# Substitutions in an antibody Fv against an AsnC-family regulator

A glutamate in a loop just beyond a helix marks the centre of this site, flanked by a leucine, an arginine and a histidine. The target is an AsnC-family transcriptional regulator from Aliiruegeria, possibly a single domain of it, and the binder is an antibody Fv. Every statement about binding rests on predicted structures, and nothing was measured.

Target sequence: MNNCVFVQIRCAPGTTYEVADAIALREIHSELFSTSGEYDLLLKLYVPEGADVGHYINENVACIPNVQRTLTTMTFRAF

Starting Fv: VH: EVQLQESGPSLVKPSQTLSLTCSVTGDLSLIVLLSWIRKFPGNKLEYMGYIFYNGRTKYHPSLKSRISITRDTSKNQYYLQLNSVTTEDTATYYCASLMRDVWGAGTTVTVSS VL: DIVLTQSPATLSVTPGDSVSLSCRASQSVSTYLHWYQQKSHESPRLLIKYASQLFSGIPSRFSGSGSGTDFTLSINSVETEDFGMYFCQQNYGSTITFGGGTKLEIK

Binder residues are labelled HC (heavy chain) or LC (light chain), and residues without a chain label belong to the target. Numbering runs sequentially along each chain and follows no antibody scheme.

In the starting model, the central glutamate, E27, receives hydrogen bonds from HC CDR3. HC L33 rests against A24, L25 and E27, while HC CDR2 reaches D21, H29, E31 and L32. The LC meets L25, R26, E59, N60 and P65. Each round modifies the incumbent, the best design so far, and is compared with it.

## Round 1: HC F52Y

HC F52Y strengthens the modelled interaction and becomes the incumbent. The ring in CDR2 still lies against target A24 and H29, and its new hydroxyl forms a hydrogen bond with H29. That bond plausibly outweighs those lost elsewhere, from HC Y50 to D21 and from LC Y50 to N60.

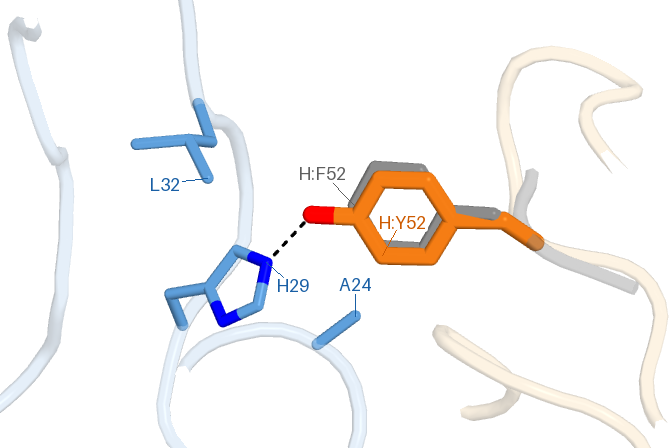
HC F52Y beside target A24, H29 and L32, with the old side chain in gray, the new one in orange and target residues in blue. Each close-up shows one of several predicted models, with close polar atoms joined by dashes; the text goes by what most predictions agree on, which may be fewer bonds.

## Round 2: HC L33K

With HC L33K the design is a far poorer predicted binder, and the incumbent stays. The CDR1 leucine contacts target A24, L25 and E27, but the lysine variant cannot be placed reliably on the target. Although lysine could in principle pair with E27, its charge probably suits the nonpolar A24 and L25 badly.

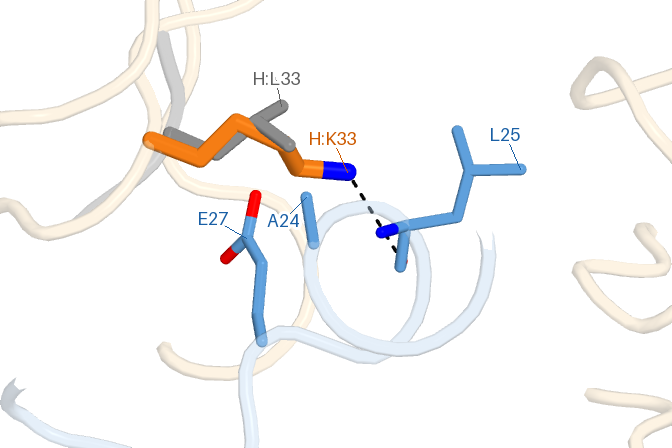
HC L33K with target A24, L25 and E27.

## Round 3: HC L33F, HC Y50S and LC S94H

Together, HC L33F, HC Y50S and LC S94H weaken the modelled interaction and are dropped. The phenylalanine keeps the leucine's partners, but serine at HC 50 no longer reaches target L25. Histidine at LC 94 touches E18, whereas the serine touched D21. Less cover over L25 is a possible cause, though the three effects cannot be separated.

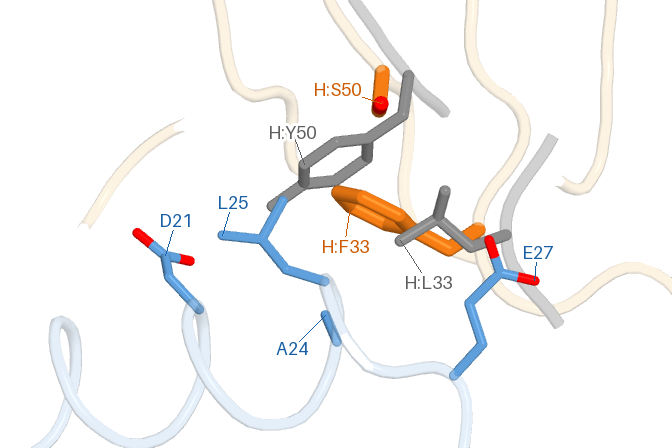
HC L33F and HC Y50S near target D21, A24, L25 and E27.

## Round 4: LC Y32N

LC Y32N gives a better predicted binder and is carried forward. In the incumbent, this CDR1 tyrosine lies against target R26 and C63. Asparagine only grazes R26, but LC Y50 now settles against that arginine. The smaller side chain may leave room for a better arrangement around R26.

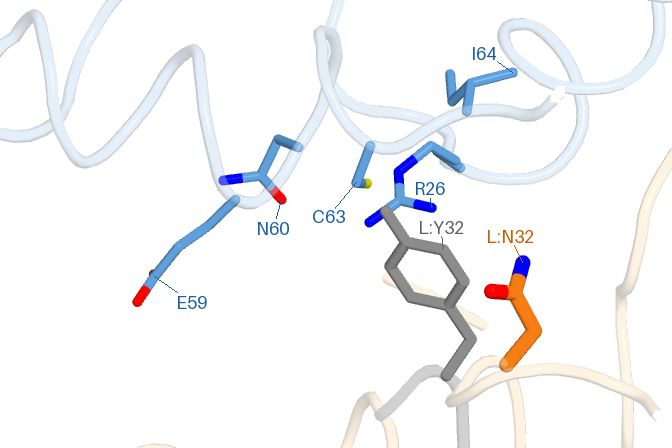
LC Y32N among target R26, E59, N60, C63 and I64.

## Round 5: HC Y53F

The modelled interaction gets weaker with HC Y53F, so the tyrosine stays. This CDR2 residue rests on target E31 and hydrogen-bonds to the backbone of L32, both in a strand. Phenylalanine holds neither contact, and the pose shifts. HC Y50 regains its bond to D21, but HC V32 loses H29, HC Y52 loses its bond to H29, and HC M99 leaves R26. Since only a hydroxyl is removed, that group appears to anchor this edge of the interface.

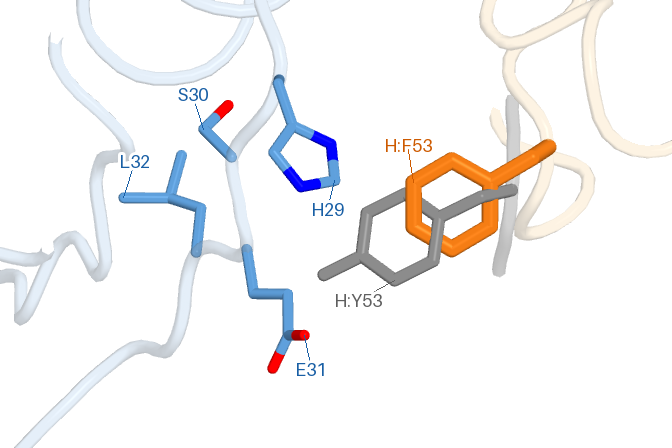
HC Y53F beside target H29, S30, E31 and L32.

## Round 6: HC N54S

HC N54S leaves predicted binding essentially unchanged and is not adopted. Neither asparagine nor serine at this CDR2 position touches the target consistently, which fits an outcome indifferent to the swap.

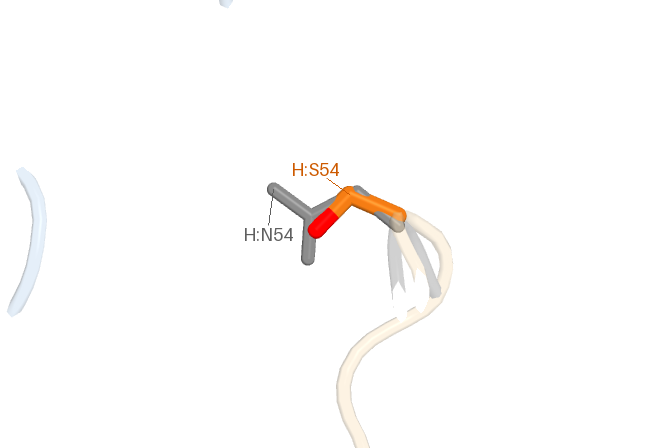
HC N54S, with no target residue close enough to be drawn.

## Round 7: HC L28S, LC Q53R and LC I96V

The combination of HC L28S, LC Q53R and LC I96V strengthens the modelled interaction, and all three enter the incumbent. Glutamine at LC 53, in CDR2, only brushes target E59. Arginine lies along it, forms a salt bridge and hydrogen-bonds to its backbone. LC V96 keeps the isoleucine's contact with L25, and HC 28 has no lasting target contact before or after. Elsewhere, HC R100 loses its bond to the E27 backbone. The new charge pair is an appealing explanation, but no variant isolates it.

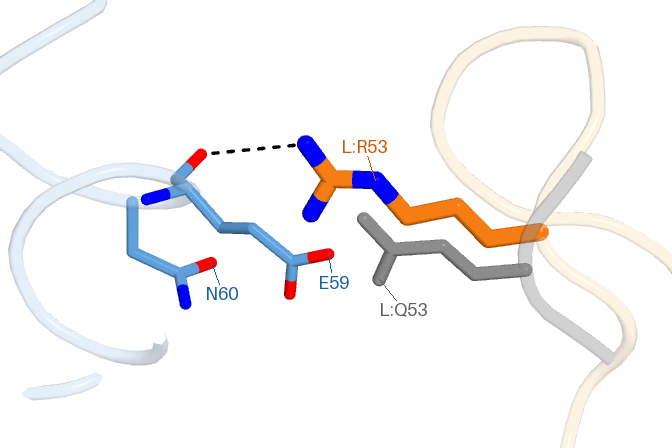
LC Q53R with target E59 and N60.

## Round 8: LC S94Y

A poorer predicted binder results from LC S94Y, which is discarded. Serine and tyrosine at this CDR3 position both touch target D21, so the contacts do not explain the decline. The larger ring gains no new partner.

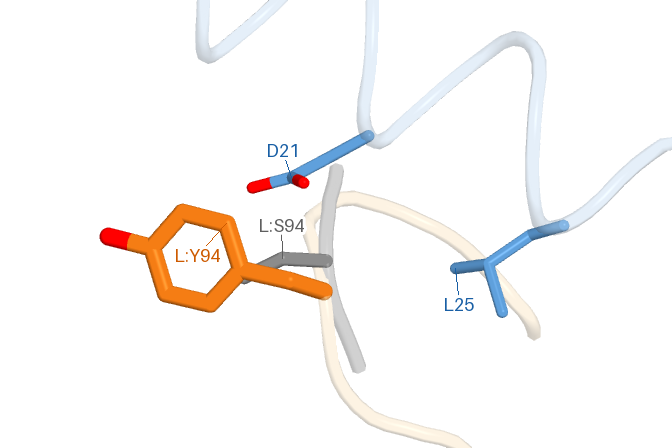
LC S94Y near target D21 and L25.

## Round 9: HC L33F, HC S97G and LC Y50S

HC L33F, HC S97G and LC Y50S make the modelled interaction much weaker, and none is kept. The variant has no dependable docked position, so its contacts cannot be read. In the incumbent, HC L33 covers target A24, L25 and E27, HC S97 hydrogen-bonds to E27, and LC Y50 both bonds to and lies against R26. Removing the serine hydroxyl and the tyrosine ring while enlarging the leucine probably disturbs the centre of the site from several sides.

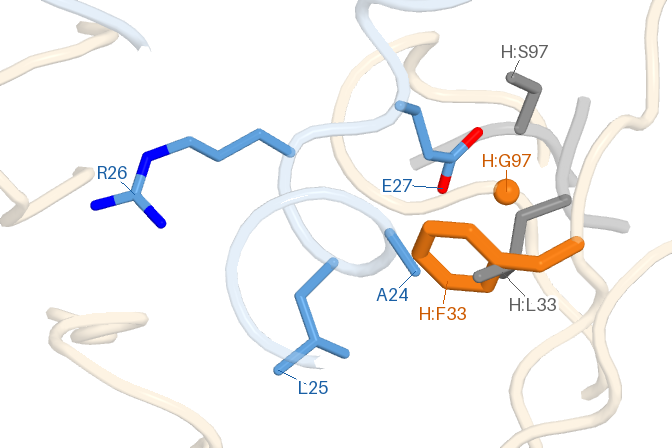
HC L33F and HC S97G with target A24, L25, R26 and E27.

## Round 10: LC G93L

With LC G93L the design becomes a better predicted binder and replaces the incumbent. The CDR3 glycine makes only glancing contact with target D21, A22 and L25. Leucine rests against P65, and its backbone forms a hydrogen bond with the backbone of A22. A nonpolar side chain suits the proline ring, and replacing a flexible glycine may also steady the loop in a shape that allows the bond.

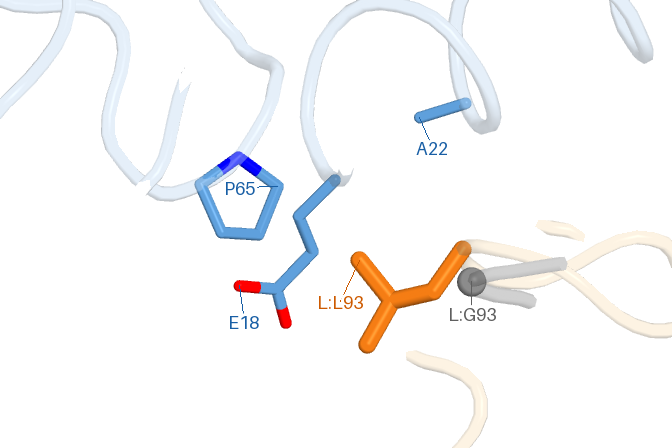
LC G93L beside target E18, A22 and P65.

## Round 11: HC V32P

HC V32P weakens the modelled interaction and is set aside. The CDR1 valine touches target E27 and H29, whereas proline reaches only E27. HC R100 gains contact with E27, including a backbone hydrogen bond, but LC N91 loses its contact with L25. The thinner cover on H29, or proline's constraint on the loop, may account for the decline.

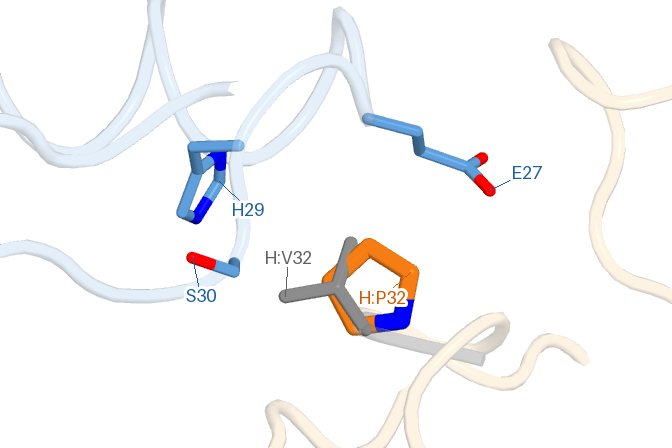
HC V32P near target E27, H29 and S30.

## Round 12: LC N32D

Predicted binding stays about level with LC N32D, and the incumbent keeps its asparagine. Aspartate turns a marginal contact with target R26 into a salt bridge. The cost of stripping water from both charges may cancel their attraction, so a new charge pair need not bring a gain.

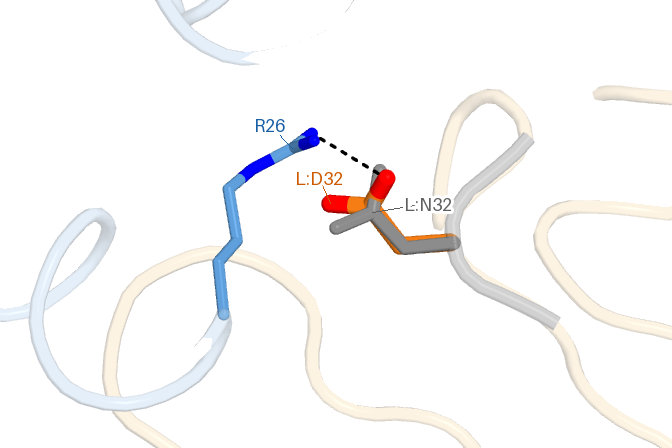
LC N32D with target R26.

## Round 13: HC Y53S, HC M99L and LC L93N

HC Y53S, HC M99L and LC L93N yield a far poorer predicted binder and are rejected. Serine at HC 53 loses target E31 and L32. Leucine at HC 99, in CDR3, keeps R26 but gives up the methionine's contact and backbone bond with E27. Asparagine at LC 93 loses P65 and the bond to A22, only skimming A22 and L25.

Elsewhere, HC V32 leaves E27, LC N91 leaves L25, and LC R53 loses its bond to the E59 backbone. New links from HC Y50 and HC K58 to D21 do not compensate. The result agrees with rounds 5 and 10, but cannot be assigned to any one substitution.

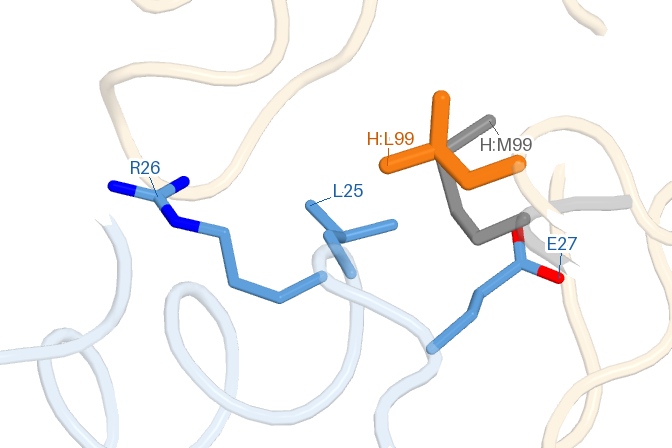
HC M99L beside target L25, R26 and E27.

## Round 14: LC Y92R

Under LC Y92R the modelled interaction gets weaker, so the tyrosine is retained. Its ring in CDR3 lies against target P65, while arginine finds no stable partner. The neighbouring LC L93 also loses P65 and its backbone bond to A22. The aromatic ring therefore seems to help hold this stretch of loop against the target.

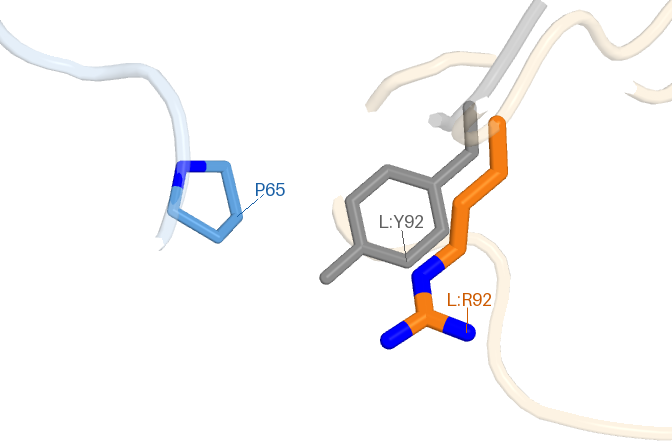
LC Y92R with target P65.

## Round 15: HC L33I, HC L98Y and LC S94Q

The variant carrying HC L33I, HC L98Y and LC S94Q is a much poorer predicted binder and goes no further. Its placement is too uncertain to assign contacts. In the incumbent, HC L33 meets target A24, L25 and E27, the HC L98 backbone bonds to E27, and LC S94 touches D21. Altered branching at HC 33 or extra bulk at HC 98 could crowd the region around E27, but the cause is unresolved.

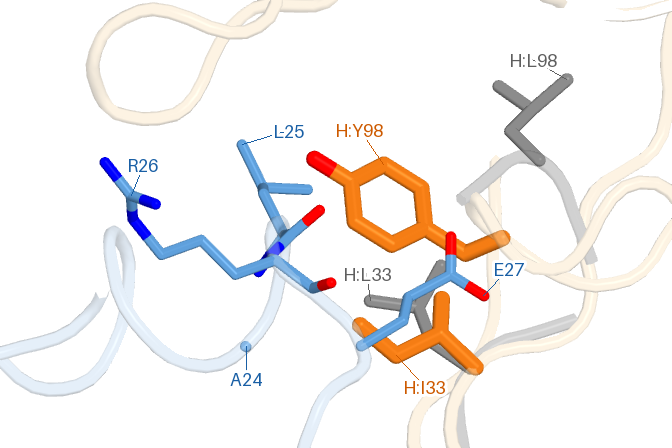
HC L33I and HC L98Y, with the variant laid onto the earlier design's pose, near target A24, L25, R26 and E27.

## Round 16: HC Y52F

HC Y52F makes the modelled interaction far weaker, and the incumbent is unchanged. Phenylalanine keeps target A24 but loses both the hydrogen bond and the ring contact with H29. This reversal of round 1 supports the inference that the hydroxyl secures the histidine, now in a design carrying several further substitutions.

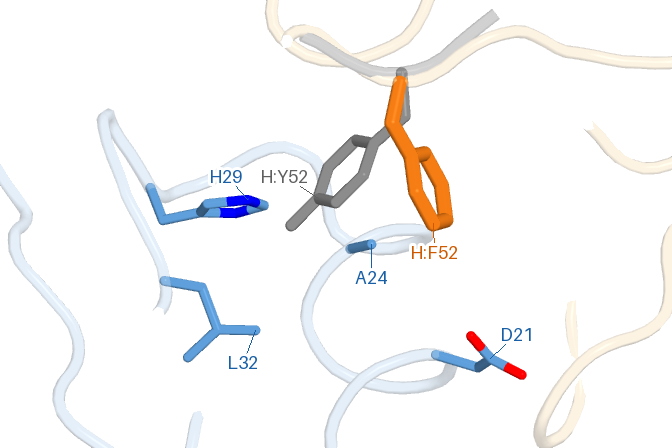
HC Y52F among target D21, A24, H29 and L32.

## Round 17: HC L33G, HC Y53R and LC N32A

Combining HC L33G, HC Y53R and LC N32A produces a far poorer predicted binder, which is not retained. Glycine at HC 33 abandons target A24, L25 and E27. Arginine at HC 53 bonds to the S30 backbone in place of the tyrosine's contacts with E31 and L32. Alanine at LC 32, like asparagine, only grazes R26.

The neighbours rearrange as well: HC Y50 engages A24, HC Y52 leaves H29 for the D21 backbone, and HC M99 loses its backbone bond to E27. A gap left by the leucine could promote this movement, although the substitutions are not tested separately.

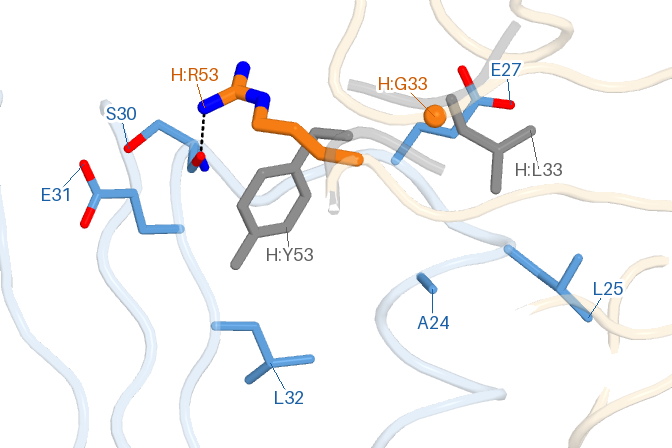
HC Y53R and HC L33G with target A24, L25, E27, S30, E31 and L32.

## The final design

The best design is the incumbent established in round 10. It carries HC L28S and HC F52Y, together with LC Y32N, LC Q53R, LC G93L and LC I96V. It is a far better predicted binder than the starting Fv, and its interface is modelled with confidence.

Final Fv: VH: EVQLQESGPSLVKPSQTLSLTCSVTGDSSLIVLLSWIRKFPGNKLEYMGYIYYNGRTKYHPSLKSRISITRDTSKNQYYLQLNSVTTEDTATYYCASLMRDVWGAGTTVTVSS VL: DIVLTQSPATLSVTPGDSVSLSCRASQSVSTNLHWYQQKSHESPRLLIKYASRLFSGIPSRFSGSGSGTDFTLSINSVETEDFGMYFCQQNYLSTVTFGGGTKLEIK

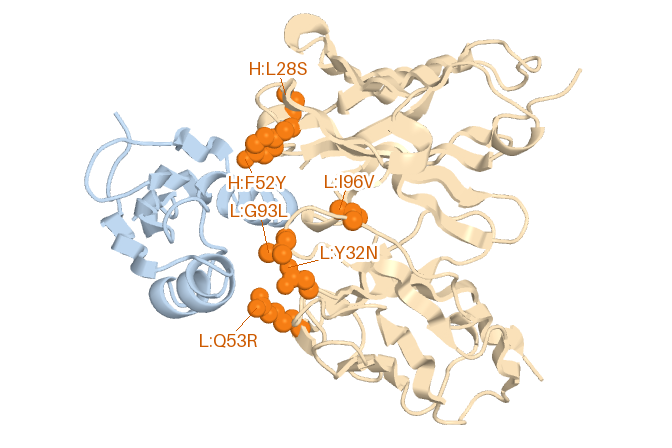
The whole final complex, with the target in pale blue, the binder in pale orange and the side chains that differ from the start as orange spheres.

## What the predictions favor against this target

At the centre, the predictions favor hydrogen bonds to target E27 from the HC S97 side chain and the backbones of HC L98 and HC M99. They also favor nonpolar cover over A24 and L25, supplied by HC L33 with help on L25 from HC Y50 and LC V96. Every variant that replaces HC L33 is a poorer predicted binder, though only lysine is tested alone.

Along the HC edge, the clearest preference is for tyrosine at both HC 52 and HC 53, whose hydroxyls reach target H29 and the L32 backbone. Valine at HC 32 adds cover on H29. On the LC side, P65 is well served by the ring of LC Y92 and the nonpolar LC L93. R26 suits a small polar residue at LC 32, with LC Y50 lying alongside. At the acidic margins, HC R56 pairs with D21 and LC R53 with E59, although neither pair's contribution is isolated.

The predictions argue against lysine at HC 33, phenylalanine at HC 52 or HC 53, proline at HC 32, arginine at LC 92 and tyrosine at LC 94. They also give little reason to add a salt bridge for its own sake, since the one from LC 32 to target R26 brings no clear gain.